# A minibinder against a Campylobacterales phosphatase

The target was a phosphatase from Campylobacterales, possibly a single domain of the protein, and the starting design was a helical minibinder of 79 residues.

Target sequence: MKLPNYIKINEQIATSGQPTNKQFKKIAKDGFEVVINLAMHNKGALKEEDKIVSKNGMVYIHLPITWKDPERDRLKLFLKLLETFEKENKKILVHCIMNYRASVFMHLYKKFVWKEKNPKFIAPKEYKPNKIWRRFLKLDLRD

Starting design: SQEKDNFAEDLAKEMGLDKEAQKKLALLRKMPDKDKIKFLKQSLKVLRKQRRKAKGVDREDIQNFIRAVERRLKEAKAQ

The two are predicted to dock like this:
């Protein structure tokens, strides 16, 4: 699929950067049922994305993650939300602007929910997490 | 072939680059879509100038943006 920085995780979950209005129609035609948007709502975001996603018959979840201060509690909520939809056999797109935040959150989902011991970090090729996000990638949710 | 690719401008706003850089990138976005390569080249110049001023985490982020623009420029030239 020609979404920005698109990564197919498996048959049920994919990550991407910001889709356009027209691309949400194709996302729905490709069988996606849930859209989780991790980007902040700013001028760079797609205006009225909630209405666009809903008009295309998909569930829309906006869970904003700040660029400079990723939050432990938002990660925990993301893990619960994504696991719920995955277990209900839904097809899910997780996106932000560049697929940097989405890729980090998906990596931590593999670690904490799929329980992979050493998951490979899969993200857009140019992305090298900064110091804040490198620390976030090493987060331990056991306390 | 569809909507304008604003990722450099969008990232500049999200990452908190200075207002002058944001203004320059916003003006570049008004360029016609047929000038995508020109837009990406000029965006790259703005980002490289910002990188020279930046330190620490901000510099790491700008470097990611530069690599993202460079990749998109390479893709646009290959079309």
């Amino acid at each position: 699929m020609k979404l920005p920085n698109y990564i197919k995780i498996n048959e049920q979950i994919a990550t991407s950067g910001q889709p356009t209005n027209k691309q949400f129609k194709k996302i729905a035609k490709d069988g996606f049922e849930v859209v989780i948007n991790l980007a902040m709502h700013n001028k760079g975001a797609l205006k009225e994305e909630d209405k666009i996603v809903s008009k295309n018959g998909m569930v829309y979840i906006h869970l904003p993650i700040t660029w400079k201060d990723p939050e432990r509690d938002r990660l925990k909520l993301f893990l619960k939300l994504l696991e719920t939809f995955e277990k209900e056999n839904k097809k899910i797109l997780v996106h932000c602007i560049m697929n940097y935040r989405a890729s980090v959150f998906m990596h931590l989902y593999k670690k904490f929910v799929w329980k992979e011991k050493n998951p490979k970090f899969i993200a857009p090729k140019e992305y090298k997490p900064n110091k804040i996000w490198r620390r976030f990638l090493k987060l331990d949710l056991r306390d | 072939s569809q909507e304008k690719d604003n990722f450099a401008e969008d990232l500049a706003k999200e990452m908190g680059l200075d207002k002058e850089a944001q203004k320059k990138l916003a003006l570049l976005r008004k360029m016609p879509d047929k000038d995508k390569i020109k837009f990406l080249k000029q965006s790259l110049k703005v980002l490289r100038k910002q990188r020279r001023k930046a330190k620490g985490v901000d510099r790491e982020d700008i470097q990611n943006f530069i690599r993202a623009v460079e990749r998109r420029l390479k893709e646009a030239k290959a079309q």

The design rested on the target mainly through helices 1 and 4. On helix 1, F7 and L11 lay against target M98, while E14 and M15 met target W67. Helix 4 ran along the target stretch from E126 to R134, making largely polar contacts through E60, D61, N64, R67 and R71.

Every structure and binding effect described here was computed, not measured. Each trial was compared with the parent sequence, the best design up to that point.

## Helix 1 and the surface around target W67

Trial 1 combined M15Q with A68G and gave a large predicted loss. Binder M15 had packed against target W67 and hydrogen-bonded to the backbone of target K68, whereas glutamine held no lasting contact. On helix 4, glycine only grazed target E126, where alanine had rested. The binder also shifted, losing its contacts with target T20 and G44. A polar group beside the tryptophan and a flexible glycine within a helix were both plausible causes.

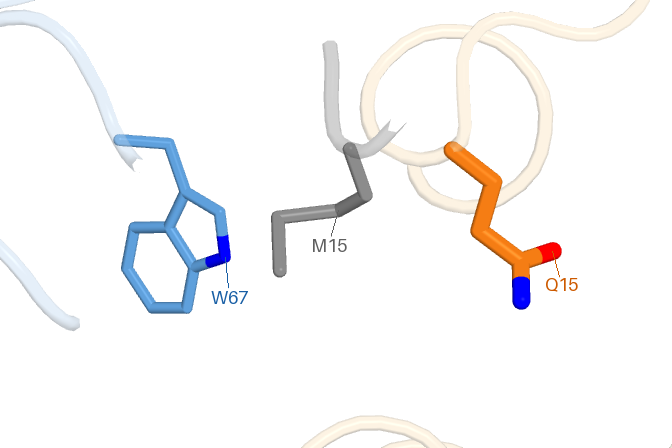
M15Q near target W67, with the old side chain in gray, the new one in orange and target residues in blue. Only one of the repeated predictions is pictured each time, with dashes for its possible hydrogen bonds; the discussion ignores those that don't recur across predictions.

Trial 2, F7W with M15F, outperformed the parent sequence in silico. Tryptophan kept the contact with target M98. Phenylalanine gave up the backbone hydrogen bond but lay against both W67 and Y100 of the target. Nearby, binder D10 gained a hydrogen bond to the backbone of target G44 and a contact with I97, and binder K13 reached target N42. Larger aromatic surfaces probably suited these hydrophobic partners, although the trial could not divide the credit. Both replacements were carried forward.

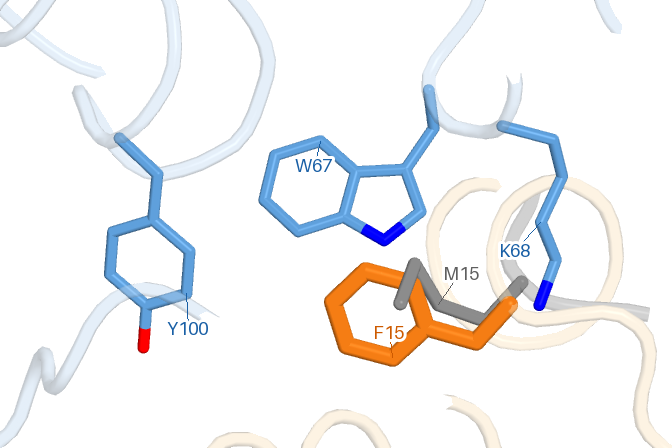
M15F with target W67, K68 and Y100.

In trial 3, D10E and F15Y left predicted binding essentially unchanged. The longer glutamate retained the hydrogen bonds to the backbone of target G44 and A45 and added one to N42. Tyrosine stayed on target W67 but no longer met Y100. The effects may have cancelled, or both may have been small. Neither replacement was kept.

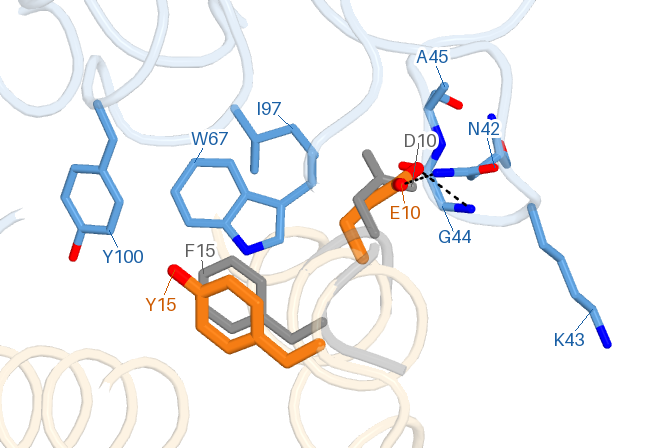
D10E and F15Y with target N42, G44, A45, W67, I97 and Y100.

## Helix 4 and its neighbors on helix 1

Trial 4 made the single replacement D61L, which was predicted to impair binding severely. Binder D61 had hydrogen-bonded to target W67 and N130 and formed a salt bridge with target K68. The variant could not be placed on the target with confidence. Leucine is close to aspartate in size but has no charge and no hydrogen-bonding side chain, which suggested that this site depended on those polar interactions.

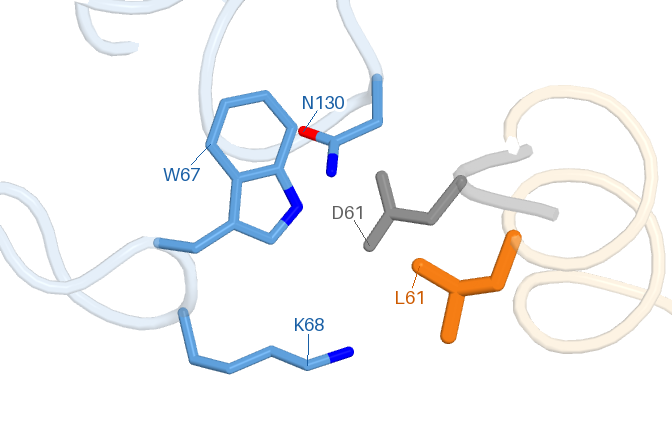
D61L laid onto the earlier design's pose, with target W67, K68 and N130.

With K13T and R67Q in trial 5, the design was far less likely to bind, by the model. Binder K13 had touched target N42. Binder R67 had lain along target E126 and K128, hydrogen-bonding to the E126 backbone. No reliable pose emerged, so the new contacts were unknown. Glutamine would have removed a like-charge pairing with K128, but also some of the arginine's reach, and threonine is a poor helix former. Either replacement could have been responsible.

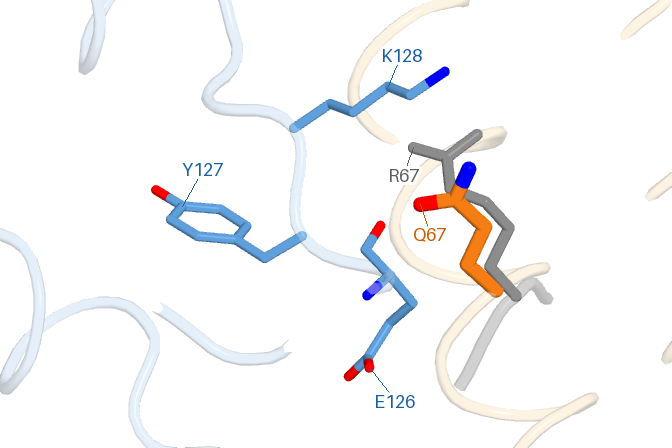
R67Q laid onto the earlier design's pose, with target E126, Y127 and K128.

Trial 6 paired L11M with V57Y and underperformed by a wide margin in silico. Binder L11 had contacted both I97 and M98 of the target, while methionine met only M98. Tyrosine at position 57 stayed on target I132 but exchanged N130 for K131, and binder D61 lost its salt bridge to target K68. The bulky ring may have disturbed the fit around D61, although weaker packing at position 11 could also have contributed.

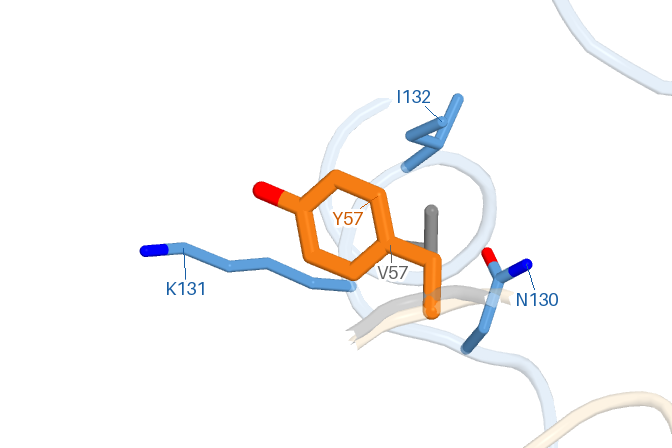
V57Y with target N130, K131 and I132.

## The target's N42 loop and W67

Trial 7, K13E with E14M, produced a predicted gain. Where lysine had simply touched target N42, glutamate hydrogen-bonded to it and to the backbone of target K43. Binder E14 had contacted target M40, N42 and I97 and formed a salt bridge with R101. Methionine gave these up and settled against target W67, while binder D10 gained a contact with N42. The pair appeared to divide the work well, with an acid facing the lysine-bearing loop and a nonpolar chain beside the tryptophan. Both entered the parent sequence, their separate effects unresolved.

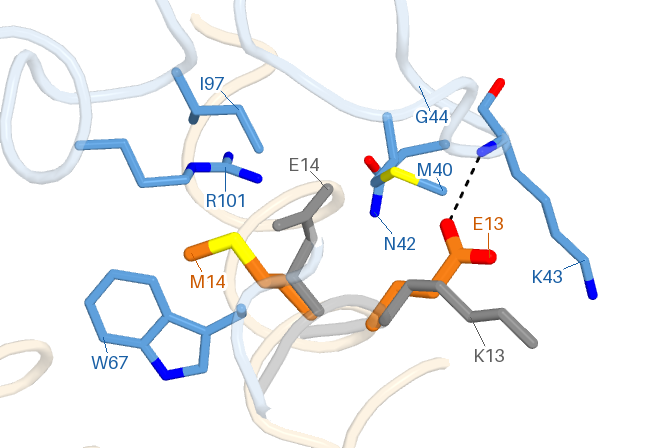
K13E and E14M with target M40, N42, K43, W67, I97 and R101.

Trial 8 tested D61E alone, and the predicted loss was large. Glutamate still touched target W67 but lacked the aspartate's hydrogen bonds to W67 and N130. The binder moved, and on helix 1, D10, L11 and F15 came away from target N42, M98 and W67, respectively. Since the charge was conserved, the extra methylene was the likely problem: the carboxylate apparently had to sit at a particular distance from the helix.

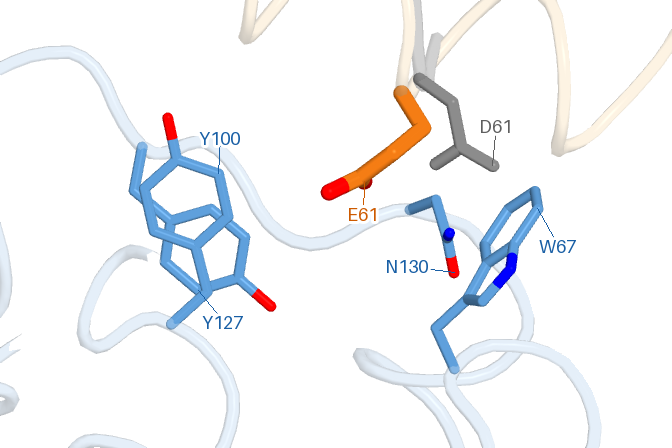
D61E with target W67, Y100, Y127 and N130.

## Salt bridges, aromatic packing and the interface rim

E60Q and R71Q, made together in trial 9, were predicted to impair binding sharply. Glutamine at position 60 kept the contact with target N130 and the hydrogen bond to the K131 backbone, but could not form the salt bridge with R134. At position 71, the hydrogen bond to target N5 and the salt bridge with E126 disappeared with nothing in their place. Binder A68 also left E126. Removing charge pairs from both ends of the helix 4 contact may have loosened it, though neither replacement was tested alone.

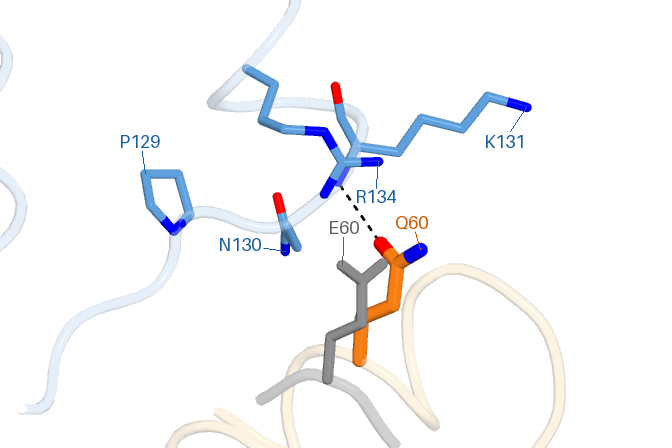
E60Q with target P129, N130, K131 and R134.

In trial 10, F15L fell far short of the parent sequence in silico. Phenylalanine had packed against target W67, but leucine only brushed W67 and K68. Hydrophobicity alone was evidently insufficient. The shorter, branched side chain probably lacked the reach and flat surface needed to cover the indole ring.

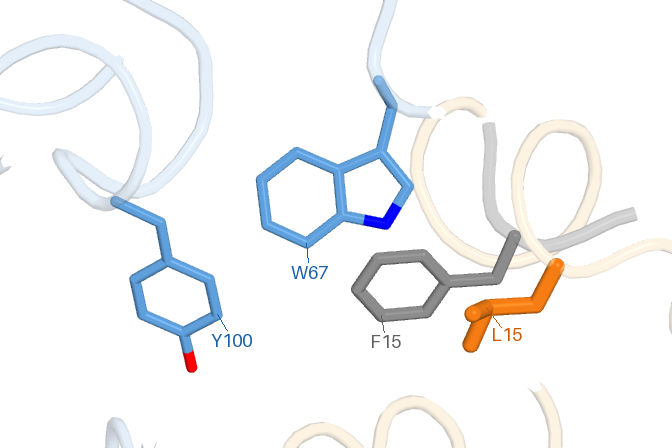
F15L with target W67 and Y100.

Trial 11 introduced Q2M and R71Y, with no appreciable change in predicted binding. Binder position 2 made no persistent contact as either residue. Tyrosine at position 71 gave up the arginine's bonds to target N5 and E126 and lay against target K125 instead. The R71 salt bridge therefore seemed dispensable, at least when other packing replaced it. The parent sequence was retained.

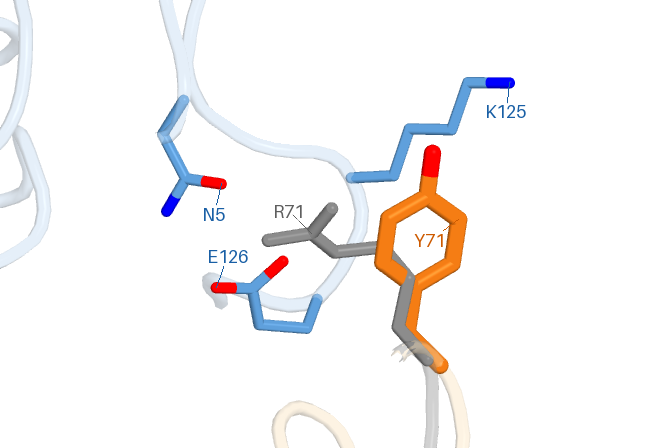
R71Y with target N5, K125 and E126.

D10S, in trial 12, was also neutral by the model and was not adopted. Aspartate had touched target N42, G44 and I97 and hydrogen-bonded to the backbone of G44 and A45. Serine kept the I97 contact and formed a hydrogen bond to N42. Together with trial 3, this suggested that the loop could accommodate polar side chains of different lengths and did not require a charge here.

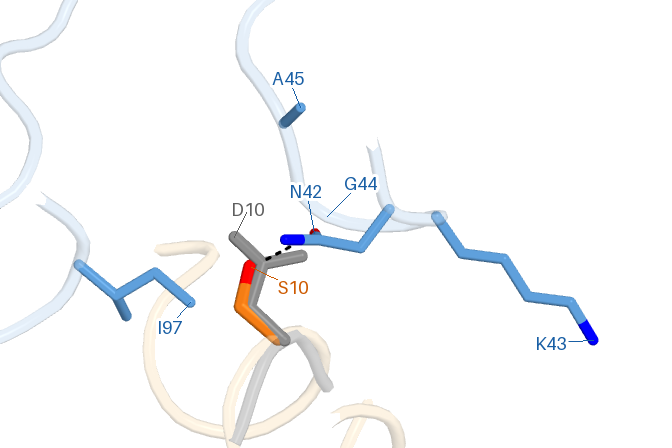
D10S with target N42, G44, A45 and I97.

Trial 13, E3L, gave a predicted loss. In the binder's N-terminal loop, glutamate had rested against target T20 and K22, whereas leucine met target P4. Binder K4 gained a contact with target Q18, but binder E13 lost its packing on N42 and its hydrogen bond to the K43 backbone. The leucine may have drawn the N-terminus toward a different patch at the expense of contacts farther along helix 1.

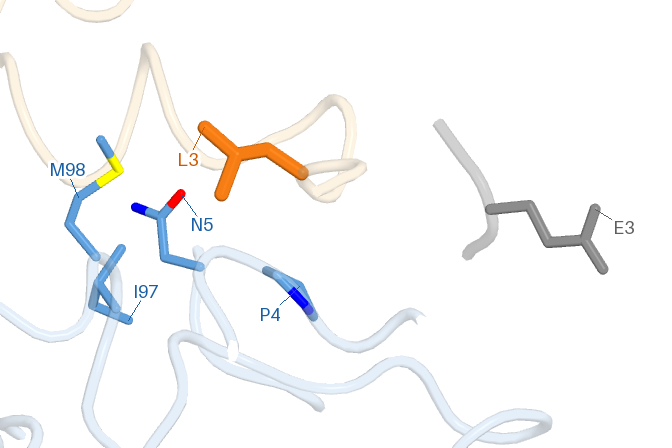
E3L with the old binder laid onto the new pose, beside target P4, N5, I97 and M98.

Trial 14 combined F15Y and D61E, and the design was much less likely to bind, by the model. Tyrosine remained against target W67. Glutamate touched W67 and, this time, kept a hydrogen bond to target N130, but again made none to W67. New contacts of binder N64 with target Y100 and binder F65 with target M98 did not compensate. D61E was the likelier cause, since it had been costly alone and F15Y had appeared in a neutral pair.

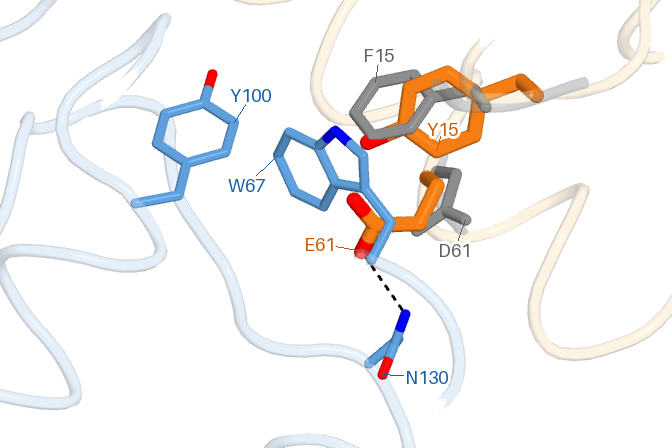
F15Y and D61E with target W67, Y100 and N130.

## Helix 1 between target N42 and M98

For trial 15, E13N with R72W, the model predicted a large loss. Asparagine held none of the glutamate's contacts with target N42 and K43. Tryptophan at position 72 packed against target M98, which arginine had only skimmed. The pose changed, with binder W7 leaving M98 and binder D10 losing its N42 contact and its hydrogen bond to the G44 backbone. The new tryptophan may have competed with W7, or the shorter asparagine may have released the loop.

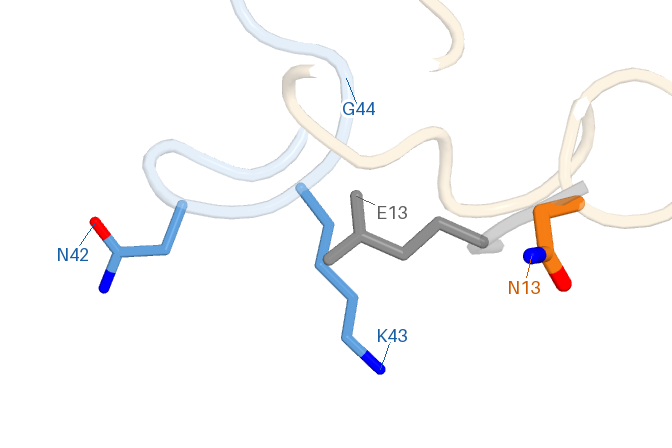
E13N with target N42, K43 and G44.

In trial 16, W7Y underperformed in silico. Tyrosine still lay against target M98, and the one contact lost was farther away, between binder E13 and target N42. The larger indole may have seated helix 1 better, consistent with its presence in the trial 2 gain, but the contacts offered only a partial explanation.

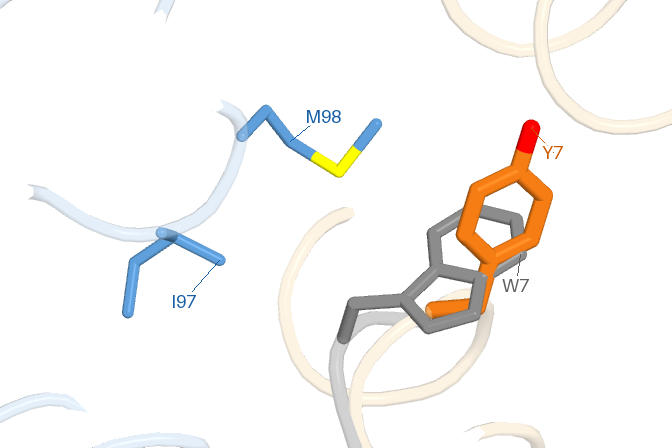
W7Y with target I97 and M98.

Trial 17, E9V, was predicted to improve binding and was kept. Neither glutamate nor valine at this helix 1 position made a sustained contact with the target, so the contacts did not explain the gain. An indirect effect of removing the charge was possible but untested.

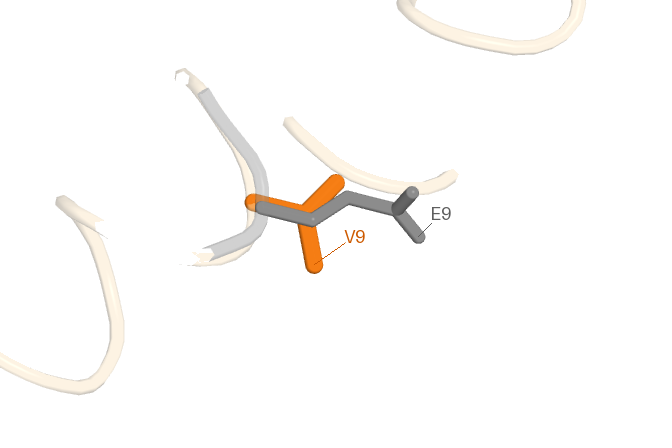
E9V, with no target residue close enough to be drawn.

## The resulting design and the target's preferences

The best design came from trial 17 and carried F7W, E9V, K13E, E14M and M15F. It had a confidently modelled interface and far outperformed the starting design in silico.

Final design: SQEKDNWAVDLAEMFGLDKEAQKKLALLRKMPDKDKIKFLKQSLKVLRKQRRKAKGVDREDIQNFIRAVERRLKEAKAQ

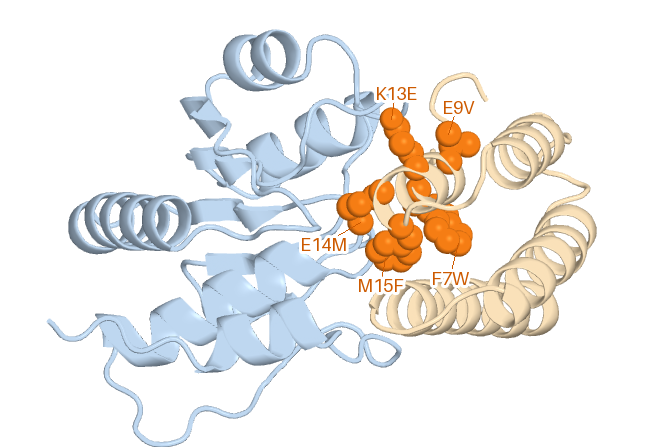
The final complex, with the target in pale blue, the binder in pale orange and side chains that differ from the start as orange spheres.

On helix 1, the predictions favored a hydrophobic face: W7 and L11 against target M98, M14 against target W67 and I97, and an aromatic ring at position 15 against W67. Position 10 accepted several polar residues beside the target's N42 loop. Glutamate was favored at position 13, although only as part of a pair, and its loop contacts did not persist in the final model. Valine at position 9 was favored for reasons that remained unclear.

On helix 4, they favored keeping the original polar pattern. The clearest requirement was the short aspartate at position 61, hydrogen-bonded to target W67 and N130. Around it, binder V57 lay on target I132, D58 and E60 paired with target K68 and R134, and N64 and R67 bonded to the backbone of target K128 and E126. Position 71 tolerated tyrosine in place of arginine.

The predictions argued most directly against leucine or glutamate at binder position 61 and leucine at 15, and less strongly against tyrosine at 7 and leucine at 3. Evidence from paired replacements also cautioned against short polar residues at 13, bulk at 57 or 72, methionine at 11, glycine at 68, and glutamine at 15, 60, 67 or 71.